Substitutions in a minibinder against a Microlunatus DUF3240 domain-containing protein

Target sequence: MSTAVTFTFVGPAAFARLLALRLTEEGLAPRYEPPAELRDDAGSLAMVQVAFTVGTNASAVGGVVEVVRNLATRYHGRFEIDDVQVQLGGPSGRRVP

Starting binder sequence: SEKKRVFRRMWRIMRRYLSEKMVRRIFALAYEELRKREDWTAEDVVWILMQVVQAEVSGEEEKEDSILKEFDKIFDEVQ

This is the structural model for those sequences.
Amino acid sequence: MSTAVTFTFVGPAAFARLLALRLTEEGLAPRYEPPAELRDDAGSLAMVQVAFTVGTNASAVGGVVEVVRNLATRYHGRFEIDDVQVQLGGPSGRRVP
Amino acid sequence: SEKKRVFRRMWRIMRRYLSEKMVRRIFALAYEELRKREDWTAEDVVWILMQVVQAEVSGEEEKEDSILKEFDKIFDEVQ
């Protein structure tokens, strides 16, 4: 069973891809639903919330969390990374709010 | 100025991958976004151009990724 780190990107739609590129540069494989629209109806740059999942394993998960938190610090004020959580695989990995 | 040096550097990067017509369009669109701000910095220039490139260069993923990685390096320098 695999472990995952999950979090929410909040910010300009175009920067979700930048975050994915930065995670990939760290050797990670982020998964997310790319925003459909980069501009809103008024032509302004769209603001979105996008869920990210980074697959990992139990031994590497702490390193992944640290990378994500370092990126959150780097981009503070431009976009936000919220709700960083560790999702454990298998029967015991599910969490109920 | 730092803003003009940043513009020139980003222009040169984009021209390695994109036609002059496309680069002029990207800069024109970015300038329209920057004019909406009361004050803007070199960092804002980089941030806006990264967004405009992604909106305008869809379908050329390798070129887009190369440009964005180069722009992100400039972002690190202007922070």
């Amino acid at each position: 069973m695999s472990t995952a780190v999950t979090f929410t990107f909040v910010g300009p739609a175009a920067f979700a891809r930048l975050l994915a590129l930065r995670l990939t540069e760290e050797g990670l494989a982020p998964r997310y639903e790319p925003p459909a629209e980069l501009r809103d109806d008024a032509g302004s740059l769209a603001m979105v919330q996008v869920a990210f999942t980074v697959g990992t394993n139990a031994s590497a998960v702490g390193g992944v969390v640290e990378v994500v938190r370092n990126l959150a610090t780097r981009y503070h004020g431009r976009f936000e990374i919220d709700d960083v959580q560790v999702q454990l695989g298998g029967p015991s990995g599910r969490r109920v709010p | 100025s730092e803003k003009k040096r940043v513009f020139r550097r980003m222009w040169r990067i984009m021209r390695r991958y994109l036609s002059e017509k496309m680069v002029r369009r990207i800069f024109a669109l970015a300038y329209e976004e920057l004019r909406k701000r009361e004050d803007w910095t070199a960092e804002d220039v980089v941030w806006i151009l990264m967004q405009v490139v992604q909106a305008e260069v869809s379908g050329e993923e390798e070129k887009e990724d190369s440009i964005l990685k180069e722009f992100d390096k400039i972002f690190d320098e202007v922070q």

The target site combines a nonpolar patch (A14, F15, L18, L21, Y75) with several arginines (R17, R22, R74, R78). The 79-residue binder meets it mainly through helices 3 and 4. All structures and binding effects reported here are computed, and none has been measured.

The first step applies Q51E, E64Y, L68G and Q79N to the starting design, which serves as the current lead. Binder Q51 contacts target A14 and L45, E64 pairs with R17, L68 rests on R17 and L21, and Q79 grazes R74. Computationally, the variant binds less favorably than the lead, with no reliable pose. Placing a charge beside nonpolar residues and removing the leucine may both contribute.

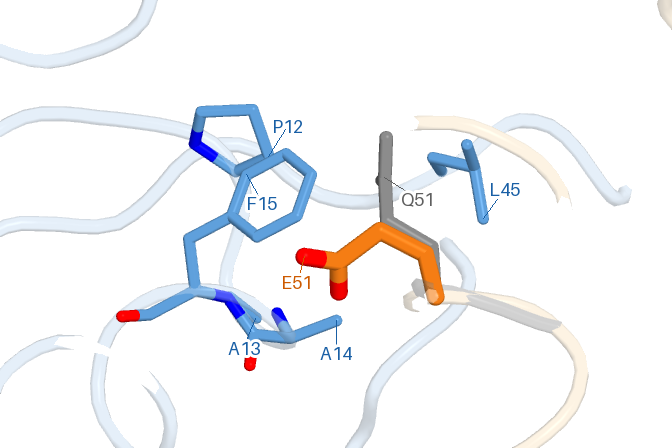
Q51E, overlaid on the earlier pose, near target A14 and L45, with the old side chain gray, the new one orange and target residues blue. Dashes in these pictures mark polar contacts in a single prediction; the text counts only contacts that most of the models share.

Next come M50A and D72L. Binder M50 touches target L18, while D72 touches L18, bridges to R22 and R74, and hydrogen-bonds to Y75. Predicted affinity stays about level, and the lead is retained. A50 still reaches L18, L72 lies against L21 and R22, and binder L68 gains L18. Nonpolar packing may offset the lost polar bonds.

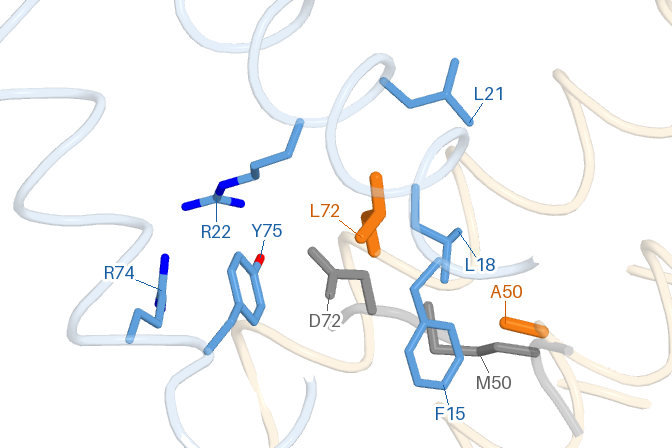
D72L and M50A with target L18, L21, R22, R74 and Y75.

E61I and L68G replace a salt bridge to target R17 and a leucine lying against R17 and L21. Modelled binding deteriorates, and the variant cannot be placed reliably. Glycine offers no side-chain packing and tends to weaken helices, although its effect is not isolated.

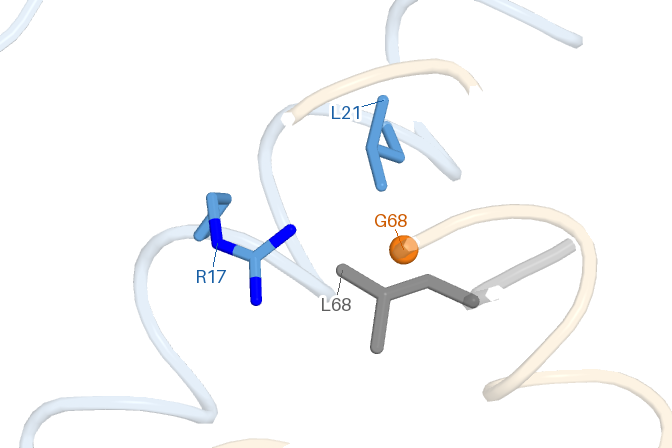
L68G beside target R17 and L21.

E61Y and F75Y alter the same salt bridge and the binder ring that contacts target Y75. In the model, this pair compares unfavorably with the lead. No dependable pose emerges, so the contacts offer no explanation.

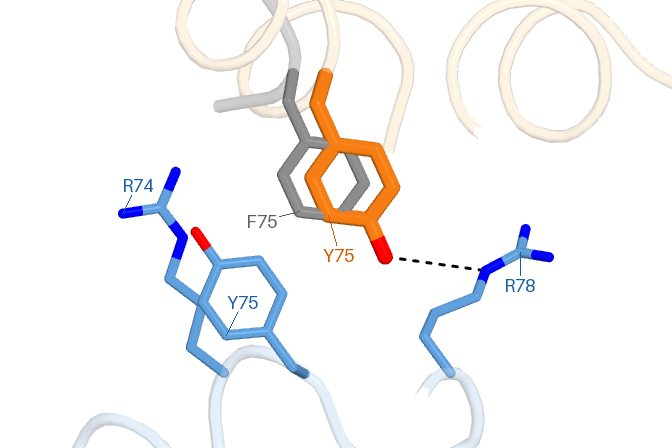
Binder F75Y near target R74, Y75 and R78.

D76G removes an aspartate that pairs with target R22 and R74. Predicted affinity rises, and the variant becomes the current lead. G76 only brushes R74, binder D72 now packs against target Y75, and binder E33 loses its bridge to R39. Since D72 already serves both arginines, the second acid may be redundant, and its removal may let the helix settle closer.

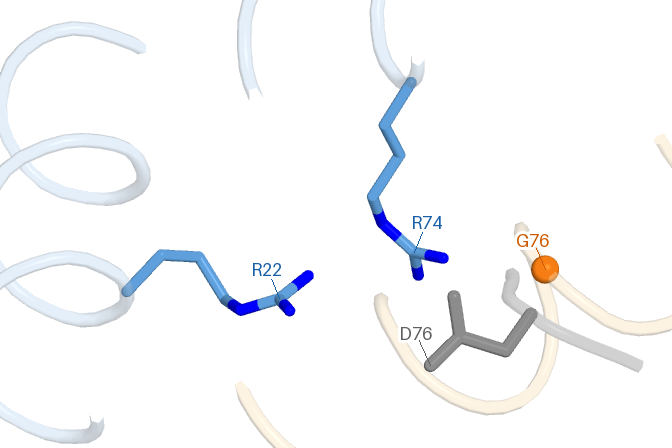
D76G beside target R22 and R74.

W47Y changes a tryptophan that, in this lead, contacts target F15, Y75, R78 and F79. Computed binding deteriorates sharply, with no reliable pose. The smaller ring may fit poorly among this lead's particular neighboring side chains, but no contacts confirm that.

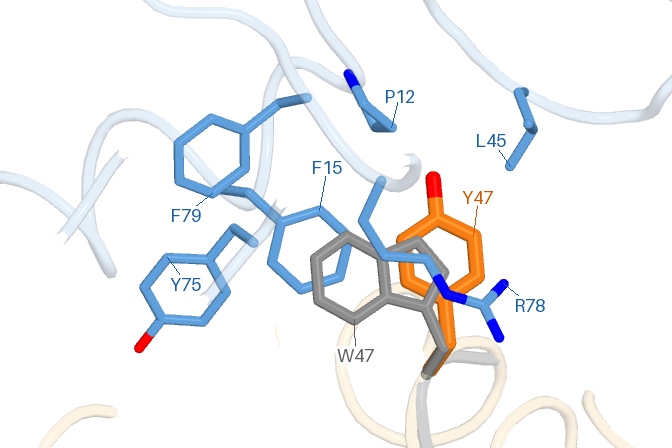
W47Y, overlaid on the earlier pose, near target F15, Y75, R78 and F79.

W47Y is then combined with I48V and E61S. Binder I48 has no stable target contact, and E61 pairs with target R17. Computationally, the combination binds less well than the lead, and its placement is uncertain. W47Y alone could account for the decline.

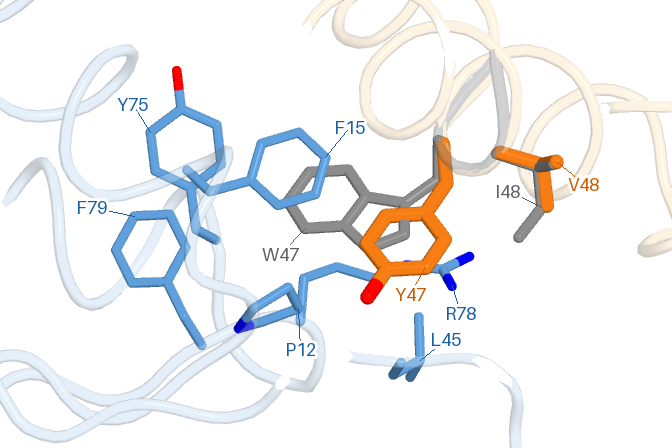
W47Y and I48V, overlaid on the earlier pose, near target F15, L45 and R78.

E61R reverses the charge facing target R17. Affinity is expected to stay about level, so the lead stands. R61 packs against R17 despite their like charges, suggesting that this salt bridge is dispensable, perhaps because binder D65 also pairs with R17.

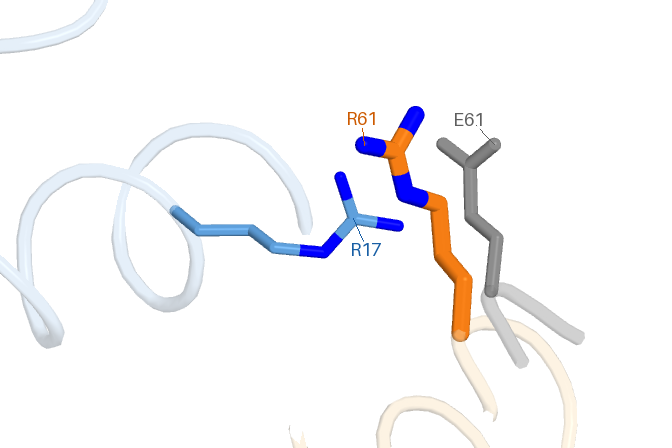
E61R beside target R17.

The next step makes E43L, Q51Y and D65G. Binder E43 pairs with target R78, Q51 contacts F15 and L45, and D65 pairs with R17 while touching L21. Predicted binding falls steeply, leaving no credible pose. Loss of the acids, crowding at position 51 and a glycine within helix 4 are all possible causes.

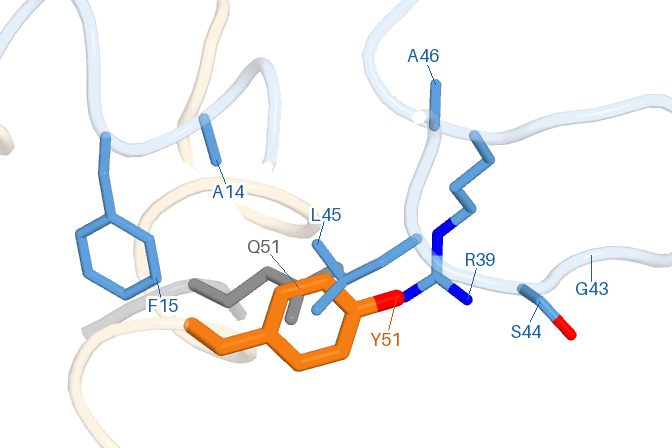
Q51Y near target A14, F15 and L45.

W47Y returns with Q54W, L68F and D72E. Besides the W47 contacts, these affect Q54 on target A14, L68 lightly touching R17, L18 and L21, and D72 bonded to R22, R74 and Y75. In the model, the variant binds far less favorably and finds no settled pose. W47Y already has that effect in this lead, so little can be inferred about the larger side chains elsewhere.

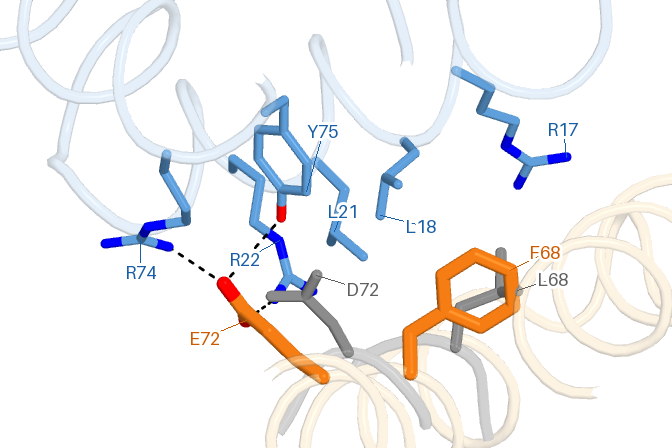
D72E and L68F near target R17, L18, L21, R22, R74 and Y75.

M50Y, E61R, E64S and F75Q follow. Binder M50 lies on target F15 and L18, E61 pairs with R17, E64 grazes R17, and F75 contacts Y75 and R78. Predicted affinity sinks far below the lead, without a reliable pose. E61R is tolerated alone, which points toward the other substitutions, perhaps added bulk at 50 or the lost ring at 75.

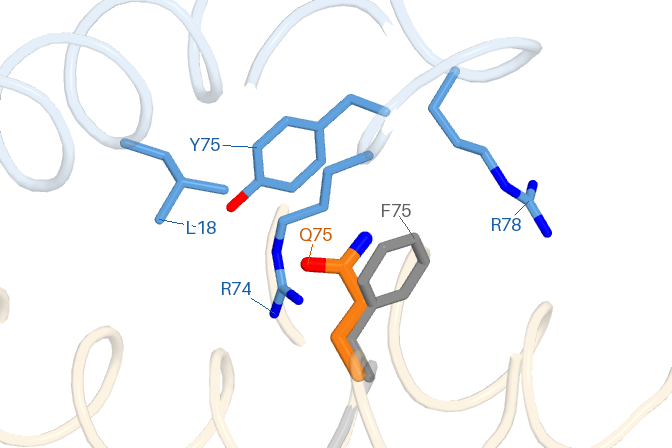
Binder F75Q, overlaid on the earlier pose, near target R74, Y75 and R78.

W47E, Q54H and F75Y replace the tryptophan on target F15, Y75, R78 and F79, the glutamine on A14, and the phenylalanine on Y75 and R78. Modelled binding improves, and all three are carried forward. E47 keeps F15 and forms a salt bridge with R78, while H54 covers A13 and A14. Binder Y75 keeps target Y75 and hydrogen-bonds to R78, and binder Q51 gains P12. Polar partners for R78 plausibly help, though no substitution can be credited individually.

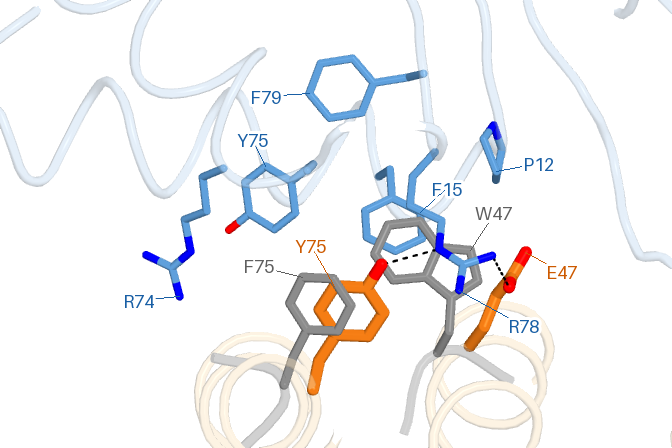
W47E and F75Y with target F15, Y75 and R78.

The next step introduces K4E, I48V, K69L and V78I. Binder K69 contacts target L21 and I48 skims L45, whereas K4 and V78 make no lasting contact. Computationally, the variant binds more favorably and becomes the lead. L69 packs against L21 and E25, binder L68 gains L21, and binder Y75 gains R74, although E43 loses its bridge to R78. The other new residues make no stable contact. Leucine may suit L21 better than lysine does, and it removes positive charge near the target's arginines, but its contribution is not isolated.

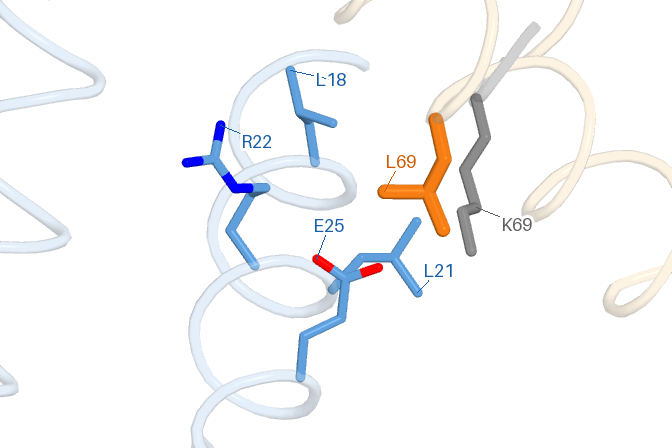
K69L with target L21, R22 and E25.

D44G and H54A remove a salt bridge to target R78 and a ring touching A13, A14, R17 and L38. Predicted affinity drops far below the lead. G44 loses contact with the target, and A54 retains only A14. Either loss may matter, as may glycine's destabilizing effect on helix 3.

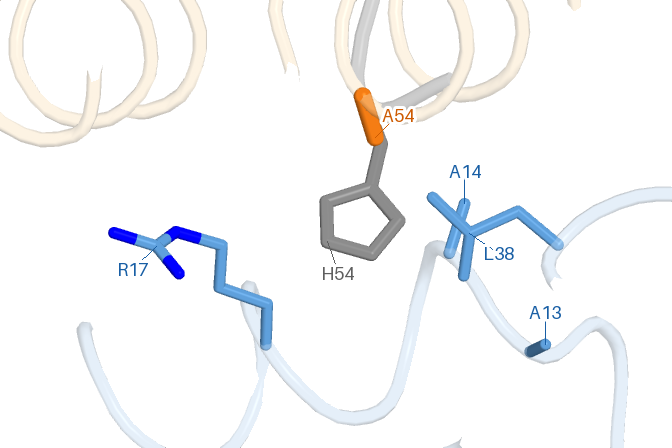
H54A near target A13, A14, R17 and L38.

V45A and E47Y change a valine without stable target contact and the glutamate that touches target F15 and pairs with R78. Computed binding improves, and both enter the lead. A45 makes no lasting contact, while Y47 packs against P12, F15 and R78. The ring's broader coverage may outweigh the lost salt bridge. Tyrosine here fared poorly in an earlier lead, so its value apparently depends on surrounding residues, possibly including A45.

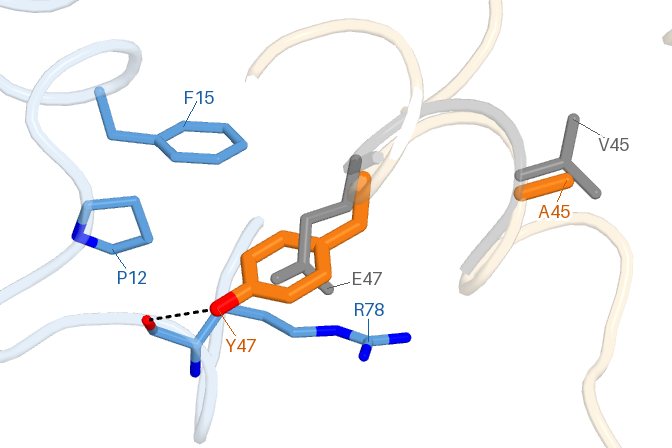
E47Y and V45A with target P12, F15 and R78.

V48A, H54V and E64D come next. Binder V48 has no stable contact, H54 covers target A13, A14 and R17, and E64 grazes R17. In the model, the variant binds much less favorably. V54 reaches only A14, and D64 pairs with R17 as E61 lets go. Binder E43 regains R78, but Y47 loses P12 and M50 loses target Y75. The substitutions may together shift helix 3 on the nonpolar patch.

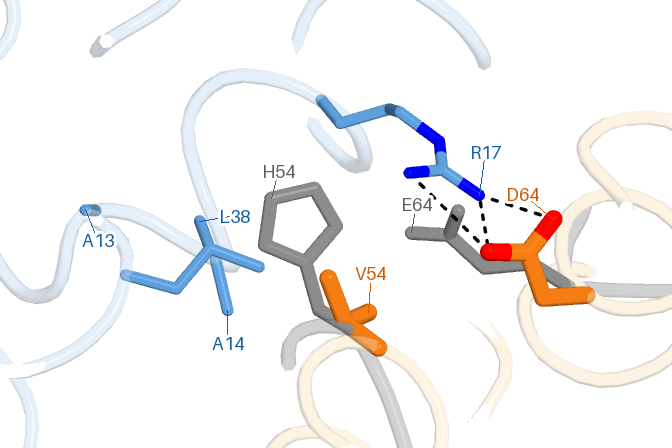
H54V and E64D near target A13, A14 and R17.

H54D alone replaces the ring covering target A13, A14 and R17. Predicted affinity stays about level, and H54 is retained. D54 touches only A14, and binder E64 takes over the R17 salt bridge from E61. Reduced coverage at 54 is therefore unlikely to explain the earlier declines by itself, although an acid near R17 may compensate in a way alanine and valine cannot.

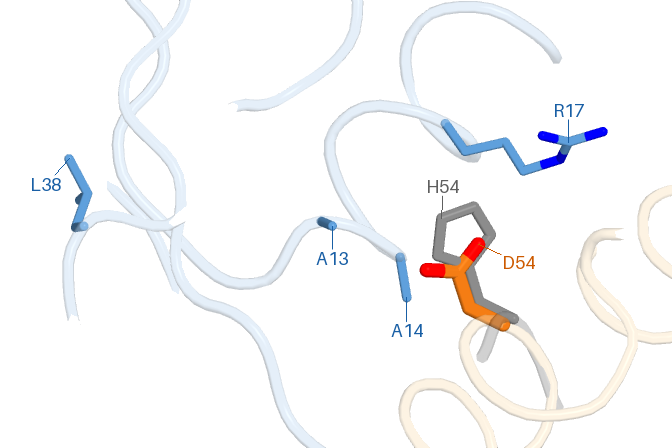
H54D near target A13, A14 and R17.

The best design carries K4E, V45A, W47Y, I48V, Q54H, K69L, F75Y, D76G and V78I. It is predicted to bind far better than the start, with a confidently modelled interface.

Final binder sequence: SEKERVFRRMWRIMRRYLSEKMVRRIFALAYEELRKREDWTAEDAVYVLMQVVHAEVSGEEEKEDSILLEFDKIYGEIQ

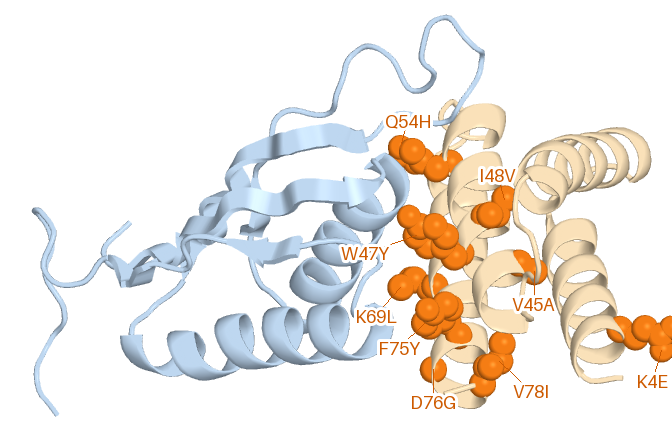
The final complex, with the target pale blue, the binder pale orange and side chains that differ from the start as orange spheres.

For this target, the predictions favor nonpolar packing bordered by partners for the arginines. On helix 3, binder Y47 covers target P12, F15 and R78, M50 covers F15, L18 and Y75, and Q51 meets P12 and L45. Position 54 accepts histidine or aspartate. On helix 4, leucines at 68 and 69 cover target L21, and tyrosine at 75 packs against target Y75 while hydrogen-bonding to R78. Binder D44 pairs with R78, D65 with R17, and D72 with R22 and R74, although leucine at 72 is tolerated alongside M50A in the starting design.

Not every salt bridge helps the predicted binding, since position 61 tolerates arginine and 76 does better as glycine than as aspartate. The predictions argue for avoiding glycine at 44, 65 and 68 and alanine or valine at 54, though these appear only in combinations. Any choice at 47 needs to be judged together with its neighbors.